Side-chain swaps in a nanobody against a bacterial GYD domain protein

How should a binder cover a surface where greasy and charged side chains lie side by side? This mostly helical site on a bacterial GYD domain-containing protein mixes leucines and alanines with lysines, arginines and acidic residues. Burying nonpolar surface is generally favorable, while taking water away from a charge has a cost.

The target sequence is MPTYCMLINFTDQGIRTIRDGGKRIDAGRELAKSLGLTLDKLDLCMGPYDVLVHMTAPNDEAVAKFVLALASRGNVRTTTMKTFSEQEYRKMLAELPPA

The starting nanobody is ELQLVESGGGLVQAGGSLTVSCAASGRLSSNDAVGWSRQAPGKERELVAGIVLGVFINYADTVKGRFTISRDNAKNTLYLQMNSLKPEDTAMYYCAAIKFEDDGDFNLYWGQGTQVTVSG

Computed backbone of the complex, before any changes:
């Protein structure tokens, strides 16, 4: 199954209700499940982003639906990247022609 | 404050059919996500079916083709039609809603569950 990384920033609206963050995380996991996604890892970040999420999804469309559902509420802004594991990356490198 | 109440569970023979219902006691919009999850003894709760943004319907692989989720907005009620039931479908079935508030917050609500038991 394809994997993705989502970088999240809280909006001003999202910060106002940050004390409900645990309930928001729980709701986000259930929303993801209802679209066929799994949130594999969620970390609070320091720096230019606030939360990092690793996800497994059946396809790009499922991830797009999740982003649309999240964006409709205005609590977060997201940047999403498709990822390949180190093993997958090494396999791609091994397929390159000789220099 | 949203309350969800499931009903319609019971004992049914393998191969049979059953419909469970979830009545909401608060306003749900078409943008709110709704769904059914189930928990068998000794197992984690798993998604059965969900409706997101009123149009995106997803089913667990184990129930595809046998179960149908639907929603009656006028009655504020969510349904799960379960056909070709198997003993493996025996579980407590929970209704869930993710209500998206006007201020951009969203909250997860669960019902108390309704037991479905499939005997072979």
């Amino acid at each position: 199954m394809p994997t993705y990384c989502m970088l999240i920033n809280f909006t001003d609206q999202g910060i106002r209700t940050i004390r409900d963050g645990g309930k928001r995380i729980d709701a986000g996991r259930e929303l993801a499940k209802s679209l066929g996604l799994t949130l594999d890892k969620l970390d609070l970040c320091m720096g230019p982003y606030d939360v990092l999420v690793h996800m497994t999804a059946p396809n790009d469309e499922a991830v797009a639906k999740f982003v649309l559902a999240l964006a409709s509420r205005g609590n977060v802004r997201t940047t999403t990247m498709k990822t390949f594991s180190e093993q997958e990356y090494r396999k791609m490198l091994a397929e390159l022609p000789p220099a | 404050e949203l309350q969800l109440v499931e009903s319609g569970g019971g004992l049914v023979q393998a191969g049979g059919s059953l419909t469970v219902s979830c009545a909401a006691s608060g306003r749900l919009s078409s943008n709110d996500a709704v769904g059914w999850s189930r928990q068998a003894p000794g197992k984690e709760r798993e998604l059965v079916a969900g409706i997101v943004l009123g149009v995106f319907i997803n089913y667990a692989d184990t129930v595809k083709g046998r179960f149908t989720i639907s929603r009656d907005n006028a009655k504020n009620t969510l349904y799960l039609q379960m056909n070709s039931l198997k003993p493996e479908d025996t579980a407590m079935y929970y209704c869930a809603a993710i209500k998206f508030e006007d201020d951009g917050d969203f909250n997860l609500y669960w019902g108390q569950g309704t037991q479905v038991t499939v005997s072979g």

All structures and binding outcomes here are computed by a model, and none is measured in an experiment. Residues are numbered sequentially along each chain, without an antibody numbering scheme. Each round makes one swap in the reference, the best design so far, and is judged against it.

1. What happens when the nanobody's CDR3 has a charge reversed by E101R? The predicted effect is neutral, and the start remains the reference. E101 only grazes target R73, whereas the arginine forms a salt bridge with target D20 and a backbone hydrogen bond to R73. Binder F106 also gains contact with target G28. The added contacts bring no clear benefit, perhaps because the cost of desolvating the charges offsets them.

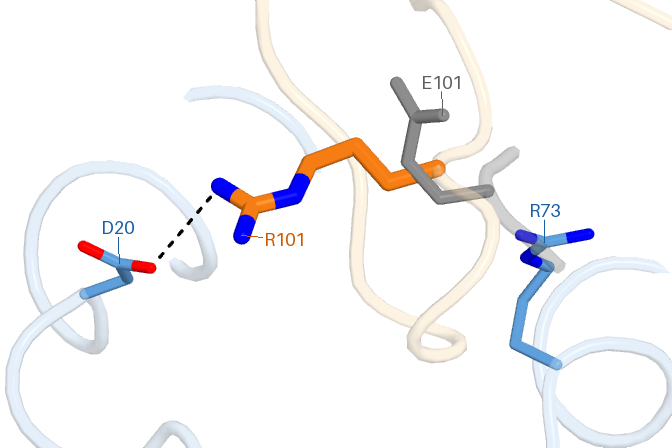
E101R is shown with target D20 and R73, with the old side chain in gray, the new one in orange and target residues in blue. Here and below, any dashes link polar atoms that lie close in one sampled model; the text counts only contacts that most of the models share.

2. How does I98T fare in CDR3? Its predicted effect is negative, so I98 stays. The isoleucine rests against target A27, E30 and L31, and the model cannot place the threonine variant with confidence. Threonine keeps the branching but is smaller and polar, so it probably fits this patch less well.

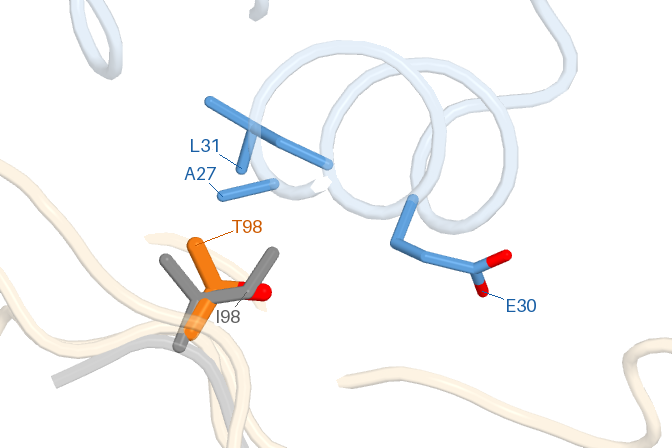
I98T is shown with target A27, E30 and L31.

3. What does L108P do farther along CDR3? The predicted effect is strongly negative, and the swap is dropped. L108 lies across target D26, A27 and E30, while the proline variant has no reliable modelled position. Losing the leucine's packing is a likely cause, and proline may also distort the backbone.

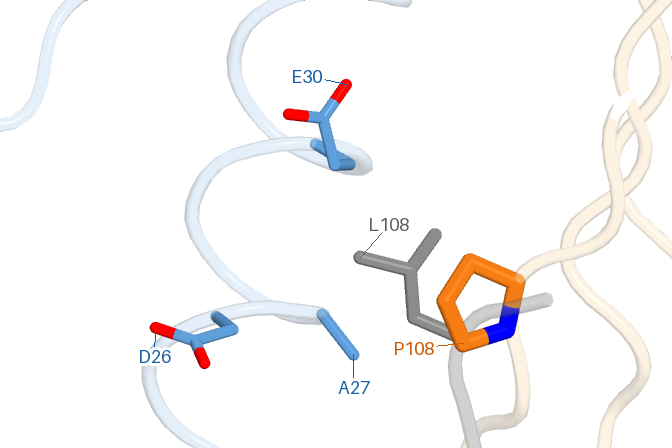
L108P is shown with target D26, A27 and E30.

4. And L108S, at the same position? This too has a strongly negative predicted effect, leaving the reference unchanged. No trustworthy complex emerges to show what replaces the contacts with target D26, A27 and E30. Serine lacks proline's backbone restrictions, which suggests that the missing leucine side chain matters in both rounds.

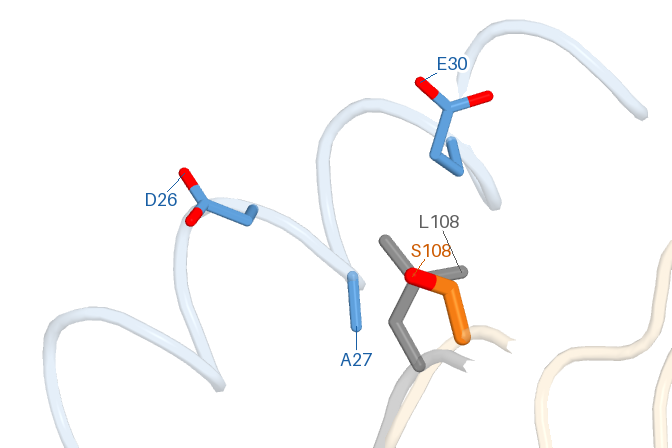
L108S is shown with target D26, A27 and E30.

5. What follows when F106M replaces a CDR3 ring with a flexible chain? The predicted effect is positive, and this variant becomes the reference. F106 sits against target R24 and A27, while methionine keeps A27 and reaches target L70. Binder F100 also gains contact with target L31. A bendable nonpolar chain may settle against the target in a way the rigid ring cannot.

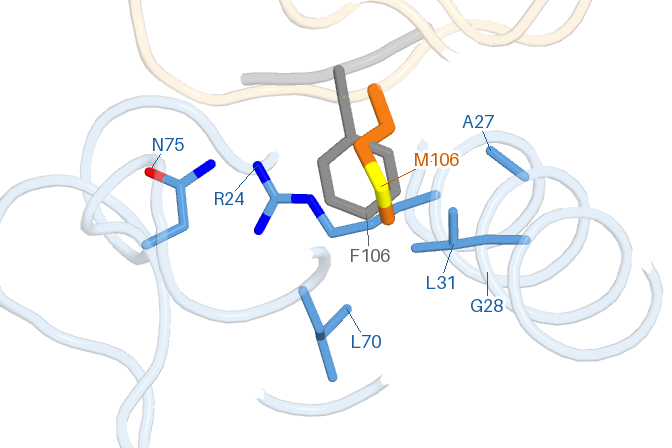
F106M is shown with target R24, A27, G28, L31, L70 and N75.

6. How does methionine fare elsewhere in CDR3, as I98M? Here the predicted effect is strongly negative, and I98 is retained. Isoleucine's fit against target A27, E30 and L31 gives way to an uncertain binding arrangement. Together with round 2, this suggests that the position needs isoleucine's shape as well as its nonpolar character.

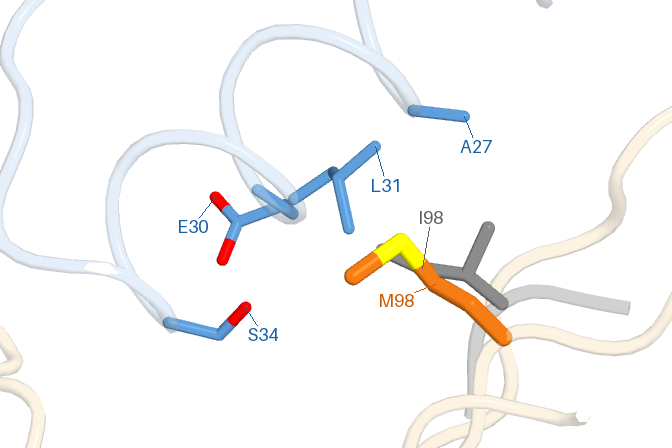
I98M is shown with target A27, E30, L31 and S34.

7. Does moving a branch point matter, as L53I does in CDR2? The swap has a negative predicted effect and is set aside. Leucine touches target L68 and A69, but isoleucine keeps only A69. Branching nearer the backbone seems to reduce the side chain's reach along this helix.

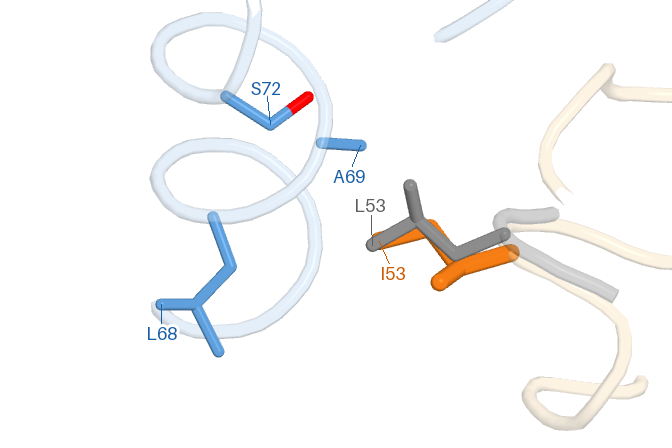
L53I is shown with target L68, A69 and S72.

8. What comes of V52F, next door in CDR2? A strongly negative predicted effect keeps V52 in place. Valine nestles against target L31, S34 and L35, and the model finds no dependable placement with phenylalanine. The ring is probably too large for the space.

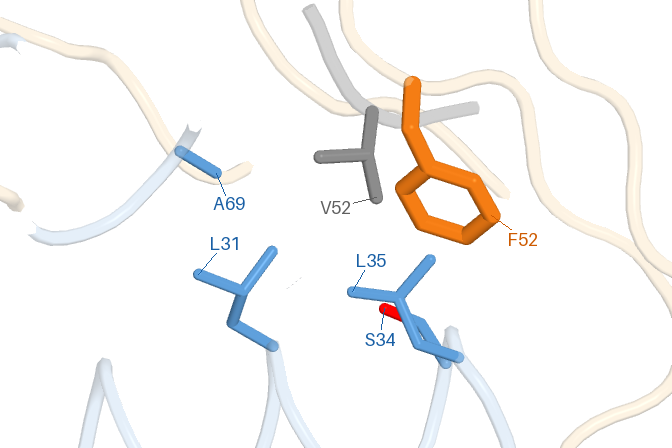
V52F is shown with target L31, S34, L35 and A69.

9. What if L108K puts a positive charge in CDR3 near target D26 and E30? The predicted effect is strongly negative, so leucine stays. L108 contacts those acids and target A27, but the lysine complex is too uncertain to show any salt bridge. As with proline and serine, the likely loss is a nonpolar cover for A27 and the carbon portions of its neighbors.

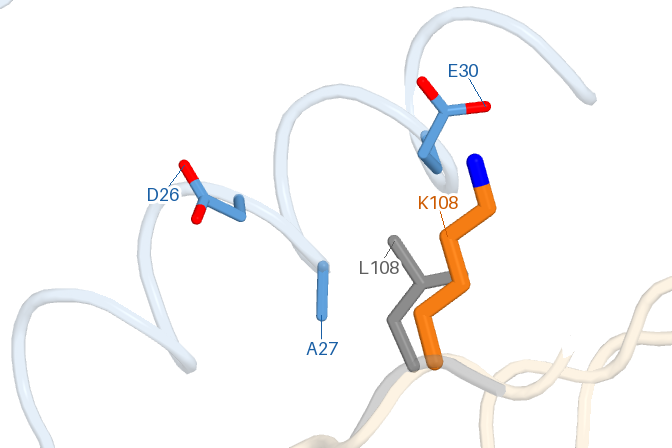
L108K is shown with target D26, A27 and E30.

10. How does the design respond to D105A in CDR3? The predicted effect is neutral, and the swap is not kept. Aspartate's salt bridge with target R24 disappears, and alanine only brushes target T17 and N75. Binder D102 gains a salt bridge with target R73, while binder D103 loses its backbone hydrogen bond to target Q13. These changes may roughly cancel.

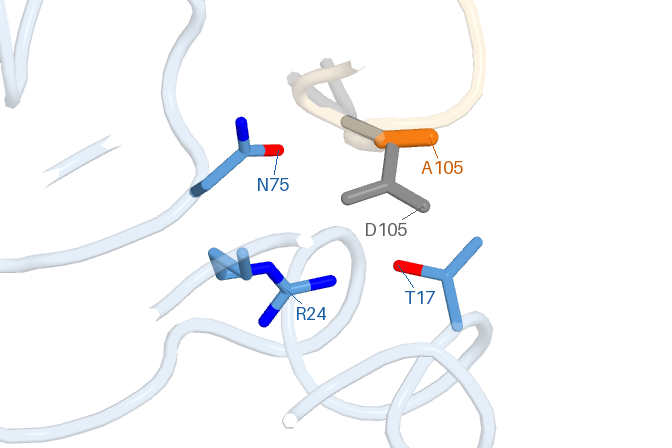
D105A is shown with target T17, R24 and N75.

11. What about removing a nearby CDR3 charge with D103N? The prediction is essentially unchanged, and D103 remains. Aspartate makes a backbone hydrogen bond to target Q13 and leans on target T17, whereas asparagine only skims these residues and target N75. Those contacts appear to contribute little.

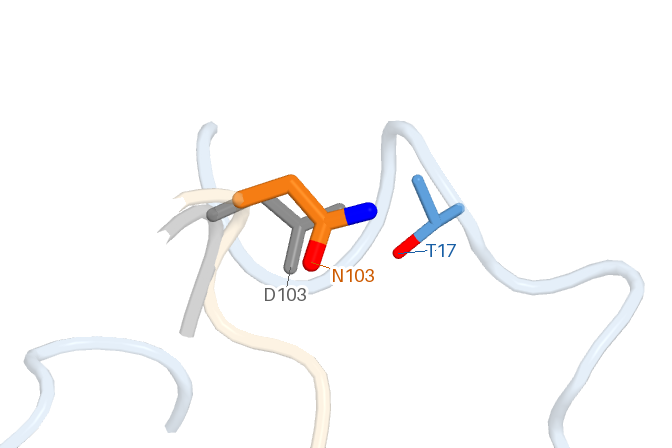
D103N is shown with target T17.

12. What does one extra carbon do in CDR2, through V52I? Its predicted effect is negative, and valine is kept. Isoleucine still meets target L31, S34 and L35, but binder N58 loses target L35 and binder F100 loses target L31. The added bulk may nudge the partners apart, consistent with the larger penalty for phenylalanine.

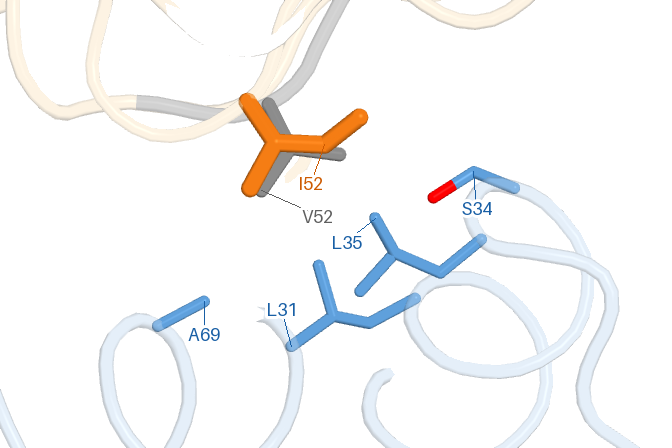
V52I is shown with target L31, S34, L35 and A69.

13. How does F56W fare in the same loop? The predicted effect is positive, and W56 joins M106 in the reference. Phenylalanine contacts target L35 and K65, and tryptophan keeps both while extending to target L68. The broader ring plausibly covers enough nonpolar surface to outweigh binder N58 losing contact with target S34.

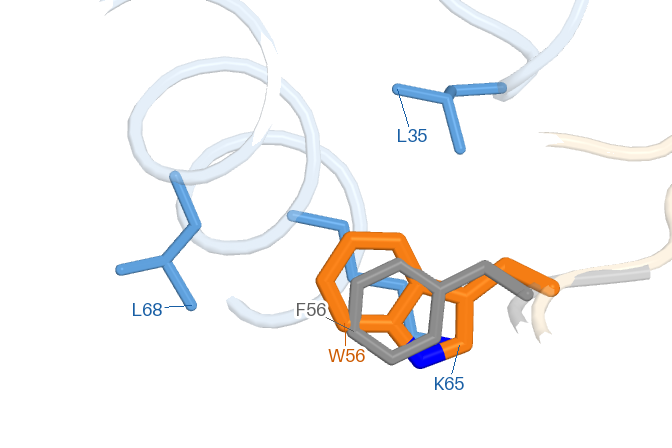
F56W is shown with target L35, K65 and L68.

14. What happens when D105G removes a CDR3 side chain altogether? This swap has a positive predicted effect and is carried forward. Aspartate pairs with target R24 but also presses against the like-charged target D20. Glycine only grazes target N75, and binder E101 gains a backbone hydrogen bond to target R73. Alanine also removed the charge, without benefit in the earlier reference, so glycine's backbone freedom may be what helps.

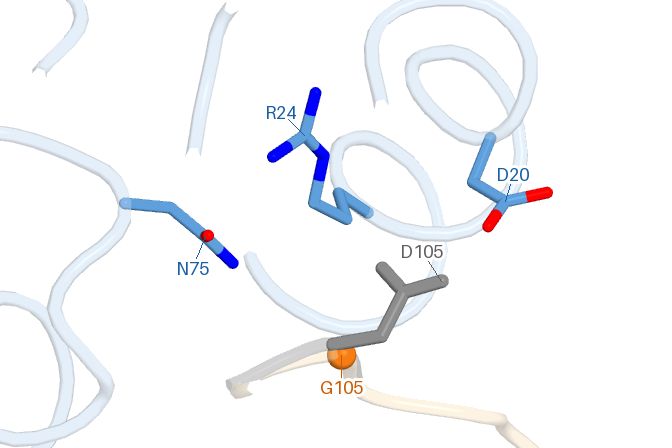
D105G is shown with target D20, R24 and N75.

15. What does proline do in CDR1, as A33P? The predicted effect is positive, and the reference takes on P33. Alanine scarcely reaches target L31, whereas proline sits against it. The ring probably fills a small gap and may also steady the loop.

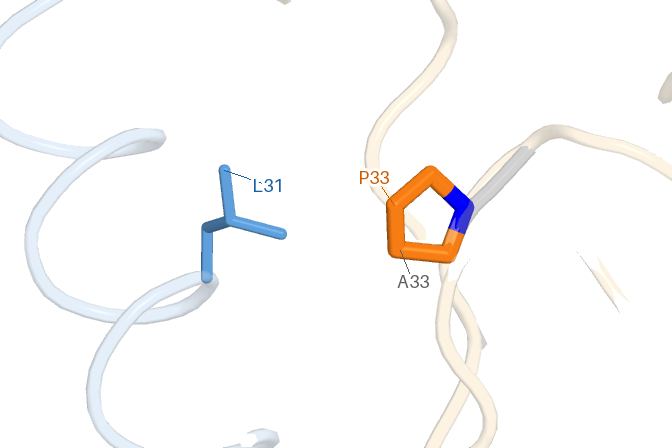
A33P is shown with target L31.

16. What results when F100Q trades a CDR3 ring for an amide? The predicted effect is strongly negative, so F100 stays. Both side chains lie against target R73, and glutamine adds a hydrogen bond to its backbone, but binder E101 loses its own bond to R73. This exchange alone hardly explains so large a drop. An aromatic face may suit the arginine much better than an amide does.

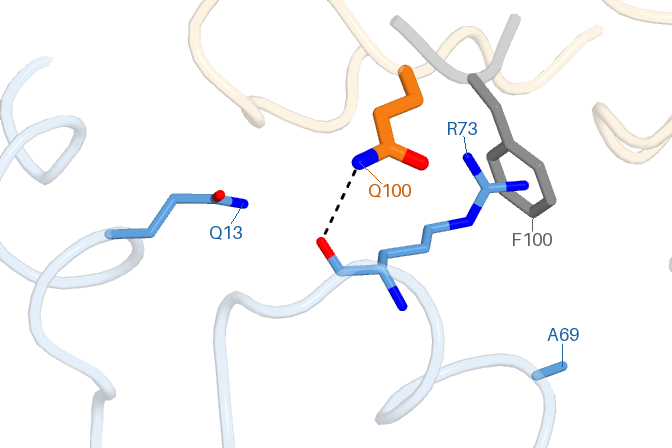
F100Q is shown with target Q13, A69 and R73.

The best design overall carries A33P, F56W, D105G and F106M, whose combined predicted effect relative to the start is strongly positive. Its interface is modelled with confidence.

Its sequence is ELQLVESGGGLVQAGGSLTVSCAASGRLSSNDPVGWSRQAPGKERELVAGIVLGVWINYADTVKGRFTISRDNAKNTLYLQMNSLKPEDTAMYYCAAIKFEDDGGMNLYWGQGTQVTVSG

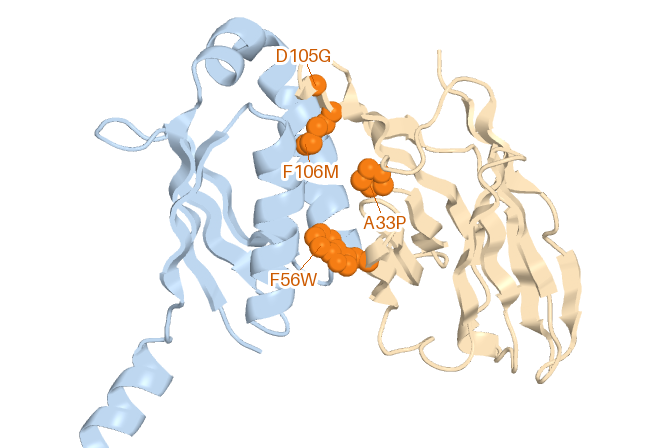
The final complex is shown with the target in pale blue, the binder in pale orange and the side chains that differ from the start as orange spheres.

The predictions favor closely fitted nonpolar side chains along the target helix spanning D26 to L35. On the binder, that means proline at 33, a small valine at 52, isoleucine at 98 and leucine at 108. Framework L47 and W110 also touch this helix but are not varied. Against target K65 to R73, the predictions favor binder leucine at 53, a broad tryptophan at 56, an aromatic ring at 100 and a flexible methionine at 106.

Glycine is preferred at binder position 105, while the charge changes at 101 and 103 make little predicted difference. The swaps to avoid are those that enlarge binder V52, reshape L53 or I98, put proline at 108, or give up nonpolar packing at 98, 100 or 108 for a polar group, even where a charged target residue is close by.